Q: A tryptophan sits in a loop at one edge of this site, beside a strand and a helix. The protein is xanthine-guanine phosphoribosyltransferase from Oleidesulfovibrio alaskensis, and the binder is an antibody Fv.

Target: MADPDRYNKMFPVSWEQLHRDTRALSWRLMERGPFKGIVAITRGGLVPAAILARELEVRLVDTICIASYDWKSQGGISVLKGVEGDGEGWLIVDDLVDTGTTARAVREMLPKAHFATVYAKPSGRPVVDTYITEVSQDTWILFPWDSEIQYVQPLVNRRQEG

Starting binder: VH: EVKLLESGGGLVQPGGSQKLSCAASGFTFGFYWMSWVRQAPGKGLEWIGEIGEEGDEINYTPSLKDKFIISRDNAKNTLYLQMSKVRSEDTALYYCARLGIISKFYWGQGTTLTVSS VL: DIVMTQAAFSNPVTLGTSASISCRSSKSIENEYGIYLLYWYLQKPGQSPQLLIYQLFHRYSGVPDRFSSSGSGTDFTLRISRVEAEDVGVYYCAQNIEGPRTFGGGTKLEIK

Predicted starting complex, target first:
Amino acid sequence: MADPDRYNKMFPVSWEQLHRDTRALSWRLMERGPFKGIVAITRGGLVPAAILARELEVRLVDTICIASYDWKSQGGISVLKGVEGDGEGWLIVDDLVDTGTTARAVREMLPKAHFATVYAKPSGRPVVDTYITEVSQDTWILFPWDSEIQYVQPLVNRRQEG
Amino acid sequence: EVKLLESGGGLVQPGGSQKLSCAASGFTFGFYWMSWVRQAPGKGLEWIGEIGEEGDEINYTPSLKDKFIISRDNAKNTLYLQMSKVRSEDTALYYCARLGIISKFYWGQGTTLTVSS
Amino acid sequence: DIVMTQAAFSNPVTLGTSASISCRSSKSIENEYGIYLLYWYLQKPGQSPQLLIYQLFHRYSGVPDRFSSSGSGTDFTLRISRVEAEDVGVYYCAQNIEGPRTFGGGTKLEIK
């Protein structure tokens, strides 16, 4: 199991950089359209999907909500909210493909959809159709919705008193 | 297209040993857990076990644990099932299966092992 | 081990009518997210099993909408509306909440 504290590199992404990269992604995706709709993989796919929906003029936006289930034999996932169909004519969007586990699950559910991410790591790259920037496997991408000057623990978790 | 081709079945005497093979193609073999499932004549499906991507994590049905050894060779895209001390109850169609993350099995055609009684 | 129990035969059905296939688990197969890790497979004559339904409610891609699944607690049902000749085979339920992975004994769908 990967330990987040073991990453050797950080790739901070500002809101401006995310916007530019997602617009670049939209340029690449124009050649594959038009799309009937967009499916965001929550939560990380929500912001990129909003940008892509605007740039590609797609009004129908849906979501797939997946949670990890810690079953050792497969690293299983739970589908909290799926979508119907085989994905023909649809664009699936996430912010990043890392190990590819989520992407492989989504491809099993929507095999005819086009799958895009803003960023990709080598282990996950083979399972997506379109991406903008590849970073190394040991890079921690710090997305703008996770940024602040200094990490501060939630207030409820800072107490040690009974 | 995912393709799985089992081989190595046939007739085996009680007490004997046998090794089944499964040749995989049409996907990146090392990305997926693989499984063996058997089906005795006229009976239902029985999961034997599974093996992780690197071959270092292997799980078995507990009652079958000492009878079977699952292994894989990622360089050859091949899954193996080694059987020992076979009995007539081990007569079955043996399927190689790729387990998808939503538990969709991609099955081979199966290879039949027959243990003479 | 979790035991999955099915009757060996369904009631025979006339083409175009509905059929129901029941499955019962020996203990809960609901995970911490409230998702039932129940799966339905169809094995047509002479073929390998194929996935119909995953995690109780989700039809696999390409499966007709006449297949649906429901259940709660430890009791689950696969319903087939407008049964067609191609639906003949043995239907298996399975669980994936804990190891070992287990299948029901299978229910054979019969056409009158």

How should I read the results?

A: All structures and outcomes are computed, and none has been tested experimentally. H: and L: mark the antibody's heavy and light chains, each numbered sequentially; unprefixed residues are the target's. Each mutant is compared with the template, the best design so far.

Q: What happens with asparagine in place of H:Glu50, isoleucine in place of L:Tyr54 and arginine in place of L:Gly99?

A: Predicted affinity decreases sharply. H:Glu50 hydrogen-bonds to Ser73, L:Tyr54 rests on Val79 and Met109, and L:Gly99 grazes Trp71. The mutant cannot be placed reliably, so its contacts are unknown.

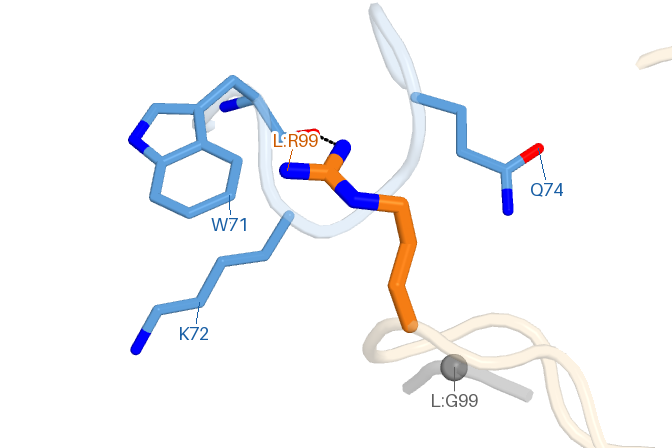
Arginine in place of L:Gly99 near Trp71, Lys72 and Gln74, with old side chains gray, new ones orange and the target blue. Dashes in these pictures mark polar contacts in a single prediction; the discussion ignores those that don't recur across predictions.

Q: And methionine in place of H:Phe31, lysine in place of L:Tyr33 and glycine in place of L:Gln55?

A: Computed binding goes far down, with no dependable structure. In the template, H:Phe31 meets Pro126 and L:Tyr33 covers Ala67 and Leu80. L:Gln55 hydrogen-bonds to the backbone of Ile77 and Val79, which may matter because glycine has no side chain to do so.

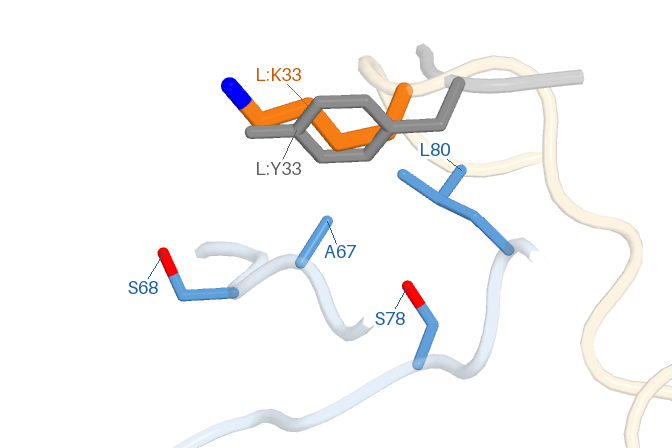
Lysine in place of L:Tyr33, with Ala67, Ser68 and Leu80.

Q: Lysine in place of H:Gly100, serine in place of L:Tyr54 and isoleucine in place of L:Asn96?

A: The modelled interaction gets much weaker, and the docking is uncertain. H:Gly100 skims Gln74 and Glu108, and L:Asn96 skims Tyr69 and Trp71. Lysine may crowd the first spot, while serine probably cannot cover Val79 and Met109.

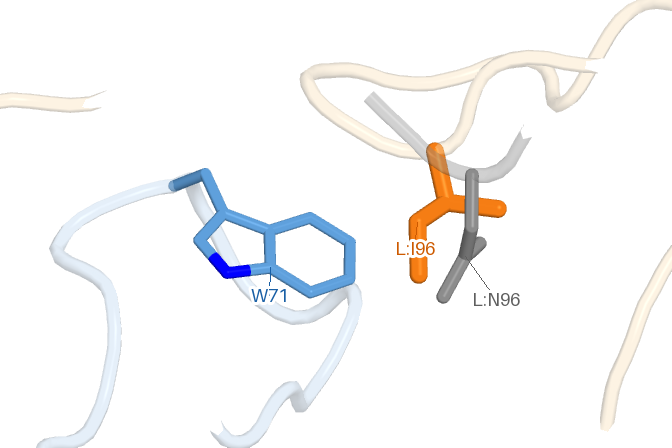
Isoleucine in place of L:Asn96, near Trp71.

Q: What about isoleucine in place of L:Leu37 and phenylalanine in place of L:Ser61?

A: This mutant comes out ahead in the prediction and becomes the template. L:Phe61 keeps serine's contact with Asp86 and adds Pro111, whose ring suits an aromatic partner. That plausibly outweighs losing position 37's faint touch on Tyr69 and some heavy-chain packing against Arg104 and Glu108.

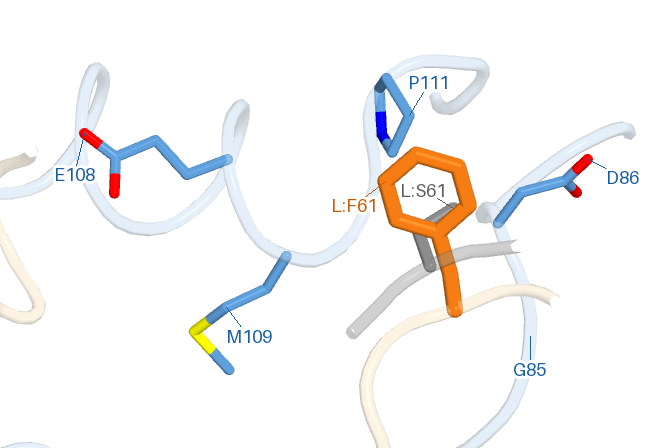
Phenylalanine in place of L:Ser61, with Asp86 and Pro111.

Q: Lysine in place of H:Gly100, asparagine in place of L:Glu32 and glutamate in place of L:Arg59?

A: Predicted affinity decreases greatly, and no trustworthy arrangement emerges. L:Glu32 has no steady partner, but L:Arg59 forms a salt bridge with Glu84, which glutamate could repel. Crowding at H:Gly100 is another possibility.

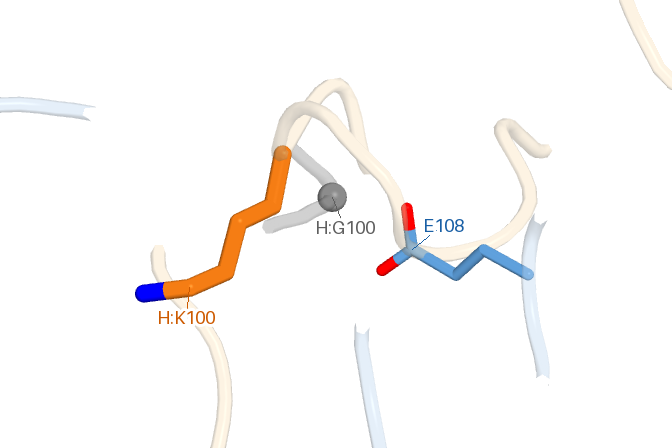
Lysine in place of H:Gly100 near Glu108, laid onto the template's pose.

Q: How about proline in place of H:Gly100, tyrosine in place of H:Ile101 and arginine in place of H:Tyr106?

A: It comes out far behind in the prediction. Tyrosine gives up isoleucine's contact with Ile77 but gains Thr101 and a hydrogen bond to Arg104. Proline only brushes the target, and position 106 stays clear. With further contacts gained elsewhere, the interface does not explain the drop.

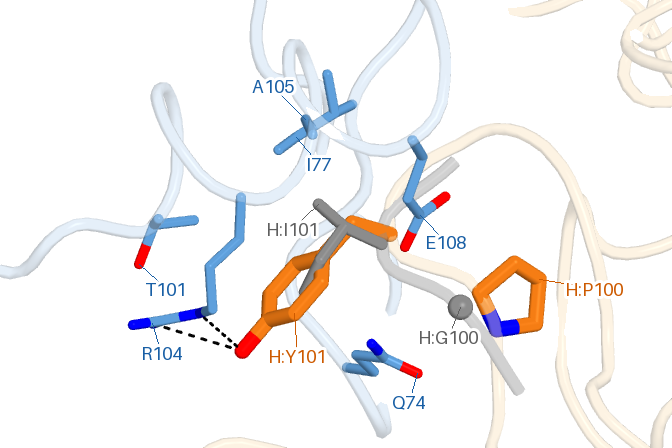
Tyrosine in place of H:Ile101 and proline in place of H:Gly100, with Ile77, Arg104 and Glu108.

Q: Aspartate in place of L:Glu32, leucine in place of L:Tyr33 and aspartate in place of L:Phe61?

A: Computed binding goes down steeply, leaving no credible model. The tyrosine lies against Ala67 and Ser68, and the phenylalanine against Asp86 and Pro111. Aspartate beside Asp86 could bring like charges together.

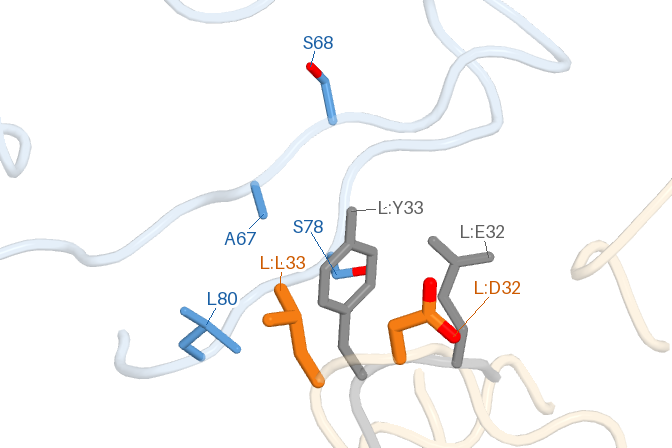
Leucine in place of L:Tyr33 and aspartate in place of L:Glu32, with Ala67 and Ser68.

Q: Tyrosine in place of H:Phe31 and serine in place of L:Phe61?

A: The modelled interaction gets far weaker. Either ring at H:31 meets Arg104, but serine loses both Asp86 and Pro111. That makes the missing light-chain ring the likelier cause.

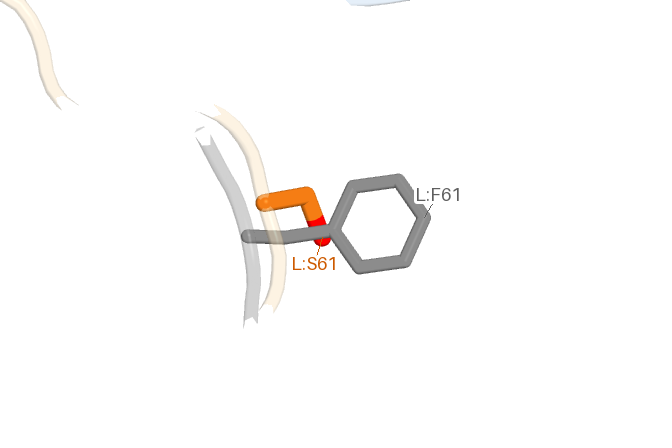
Serine in place of L:Phe61, with the old binder laid onto the new pose and no target residue close enough to draw.

Q: Proline in place of L:Asn31 and threonine in place of L:His58?

A: There is a large decrease in predicted affinity, and the binder's placement is unresolved. L:Asn31 hydrogen-bonds to Ser78 and L:His58 to the Val79 backbone. Proline lacks a polar side chain, and threonine may be too short.

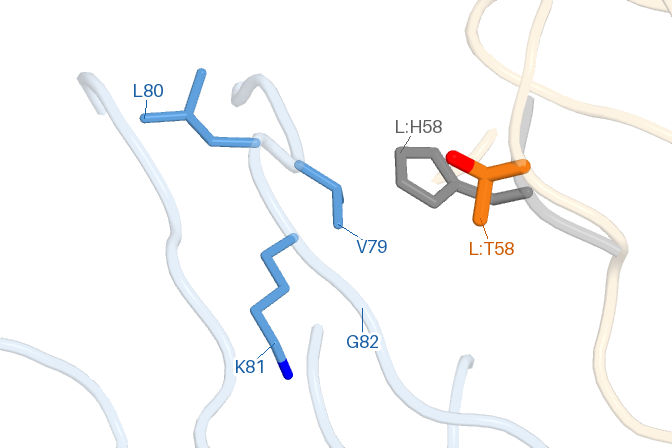
Threonine in place of L:His58 near Val79 and Lys81, laid onto the template's pose.

Q: What of aspartate in place of H:Trp33, valine in place of L:Ile35 and arginine in place of L:Tyr60?

A: Computed binding goes up, and all three mutations join the template. Valine keeps Ser78 but loses Leu80, and neither other newcomer has a lasting contact. Elsewhere H:Phe31 gains Val127 and L:Gln55 gains Ser78, so the benefit may be indirect.

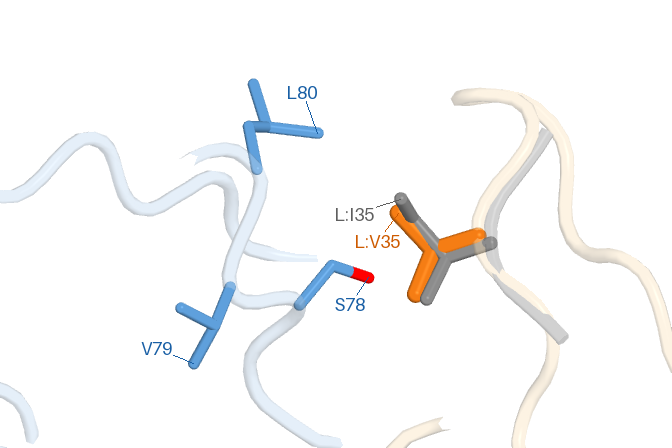
Valine in place of L:Ile35, with Ser78 and Leu80.

Q: Glutamate in place of H:Tyr32, arginine in place of H:Glu50 and lysine in place of H:Ser103?

A: The mutant falls far behind in the prediction, without a reliable structure. The first two positions have little contact in the template, but H:Ser103 hydrogen-bonds to Glu108 through both backbone and side chain. Lysine may fit poorly there despite its complementary charge.

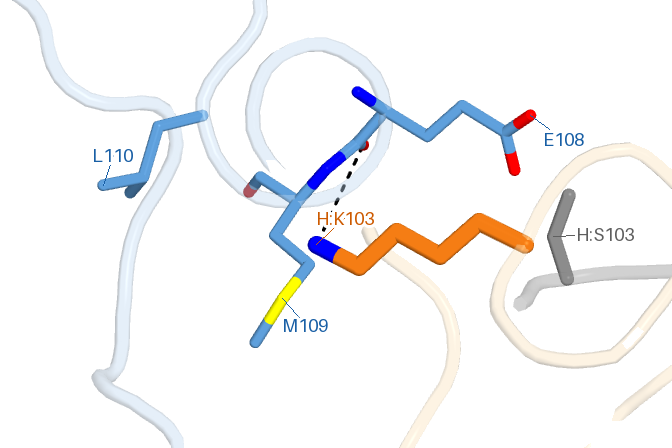
Lysine in place of H:Ser103, with Glu108 and Met109.

Q: Leucine in place of H:Phe31 and isoleucine in place of L:Arg59?

A: Predicted affinity is about unchanged, so the template stays. Leucine loses Val127 and only grazes Arg104, while isoleucine drops the Glu84 salt bridge. Those contacts appear dispensable.

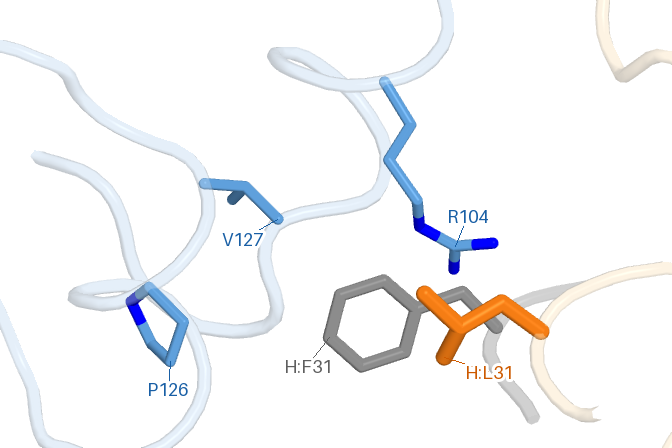
Leucine in place of H:Phe31, with Arg104 and Val127.

Q: Tryptophan in place of L:Tyr54 and tyrosine in place of L:Arg101?

A: Computed binding holds level, and neither is kept. Tryptophan presses on Val79 and Met109, which tyrosine now only brushes; L:101 stays off the target. The binder shifts, and losses such as H:Ile102's contact with Val79 may offset the gains.

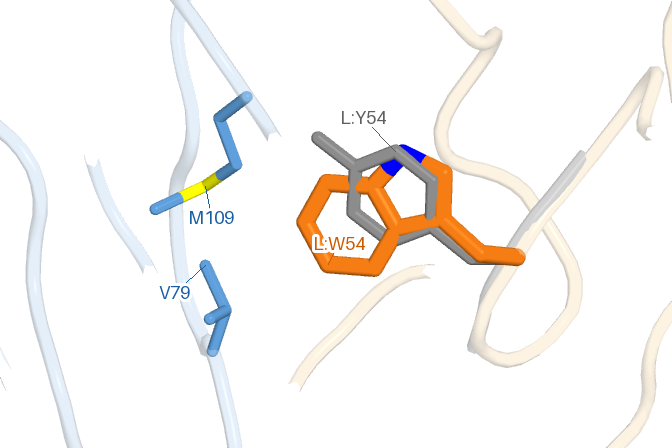
Tryptophan in place of L:Tyr54, with Val79 and Met109.

Q: Threonine in place of H:Gly100, methionine in place of H:Ile101 and asparagine in place of L:Phe61?

A: The modelled interaction gets weaker. Threonine hydrogen-bonds to Gln74 and H:Asp33 pairs with Lys72, but methionine loses Ile77 and Ala105, and asparagine loses Asp86 and Pro111. H:Ser103's side-chain bond to Glu108 also goes. The new polar contacts apparently cannot compensate.

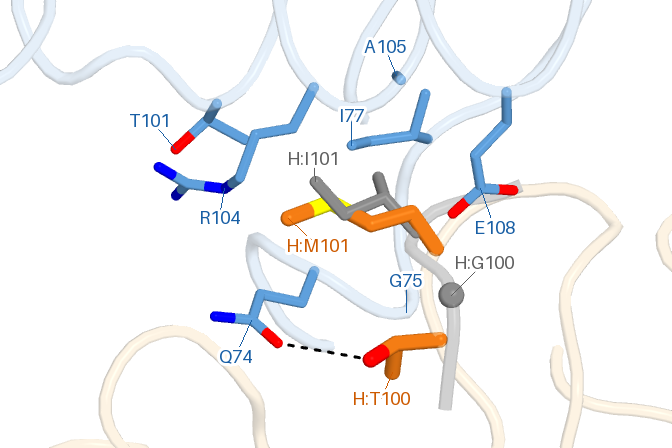
Methionine in place of H:Ile101 and threonine in place of H:Gly100, with Gln74, Ile77 and Ala105.

Q: Asparagine in place of L:Tyr33, leucine in place of L:Ile37 and tyrosine in place of L:Phe61?

A: Predicted affinity increases, making this the template. Asparagine stays against Ala67 and swaps a hydrogen bond to the Ser68 backbone for one to Ser78. Leucine retains Tyr69, and tyrosine retains Asp86 and Pro111. Meanwhile H:Glu50 pairs with Lys72 and H:Glu57 bonds to Ser73. These polar links may help, though no mutation is isolated.

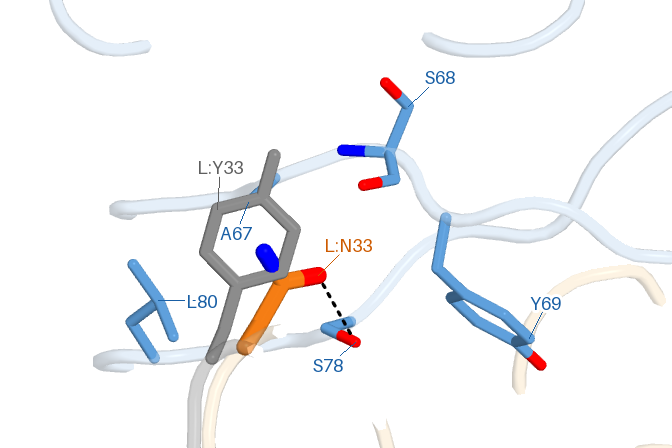
Asparagine in place of L:Tyr33, with Ala67, Ser68 and Ser78.

Q: Glutamine in place of H:Phe31, histidine in place of H:Tyr32 and methionine in place of L:Glu98?

A: The modelled interaction is about as strong, and the template stands. Glutamine gives up Pro126 and Val127, histidine loses a faint touch on Glu108, and L:98 still skims Trp71. These edges seem tolerant.

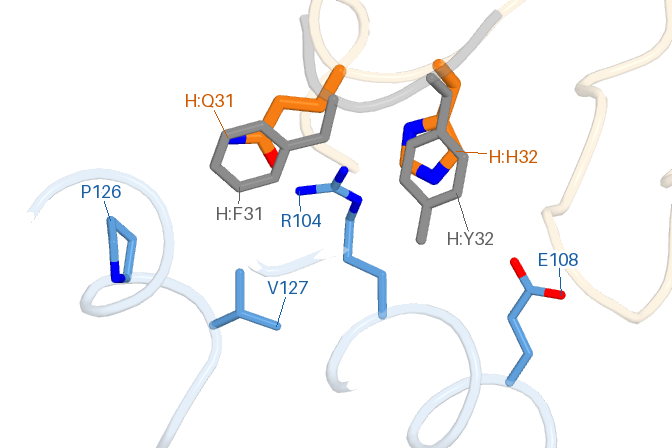
Glutamine in place of H:Phe31 and histidine in place of H:Tyr32, with Arg104, Pro126 and Val127.

Q: Tryptophan in place of H:Phe31, serine in place of H:Glu57 and alanine in place of L:Leu37?

A: It draws level in the prediction and is not adopted. Tryptophan meets the same Arg104, Pro126 and Val127. Serine loses Ser73, alanine loses Tyr69, and H:Glu50's salt bridge disappears. A new backbone bond from L:Ile97 to Trp71 and relief of repulsion between L:Glu32 and Asp70 may compensate.

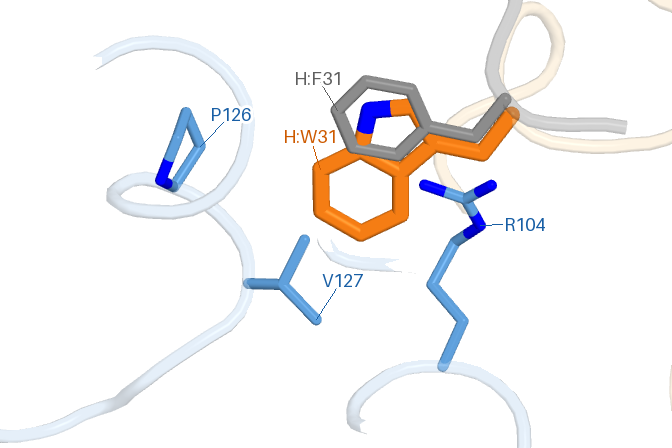
Tryptophan in place of H:Phe31, with Arg104, Pro126 and Val127.

Q: Which design is best overall?

A: The template carrying H:Asp33, L:Asn33, L:Val35, L:Arg60 and L:Tyr61, which comes out far ahead of the start in the prediction.

Final binder: VH: EVKLLESGGGLVQPGGSQKLSCAASGFTFGFYDMSWVRQAPGKGLEWIGEIGEEGDEINYTPSLKDKFIISRDNAKNTLYLQMSKVRSEDTALYYCARLGIISKFYWGQGTTLTVSS VL: DIVMTQAAFSNPVTLGTSASISCRSSKSIENENGVYLLYWYLQKPGQSPQLLIYQLFHRRYGVPDRFSSSGSGTDFTLRISRVEAEDVGVYYCAQNIEGPRTFGGGTKLEIK

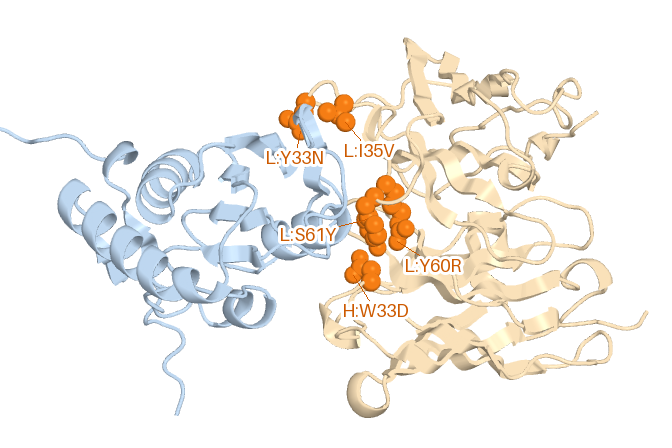
The final complex, with target pale blue, binder pale orange and changed side chains as orange spheres.

Q: What does this target want from a binder?

A: The predictions favor aliphatic H:Ile101 and H:Ile102 between the Ile77–Val79 strand and the helix bearing Ala105 and Met109, with backbone bonds and small, polar H:Ser103 holding Glu108. The strand suits hydrogen-bonding side chains: L:Asn31 and L:Asn33 for Ser78, and L:Gln55 and L:His58 for its backbone. An aromatic ring at L:61 covers Asp86 and Pro111, and acidic H:Asp33 and H:Glu50 complement Lys72. H:31 and the Glu84 salt bridge look more negotiable.

The predictions argue against replacing H:Gly100 or H:Ile101, shrinking L:Tyr54, or putting a small polar or acidic residue at L:61. Because these mutations always come with others, each warning remains an inference.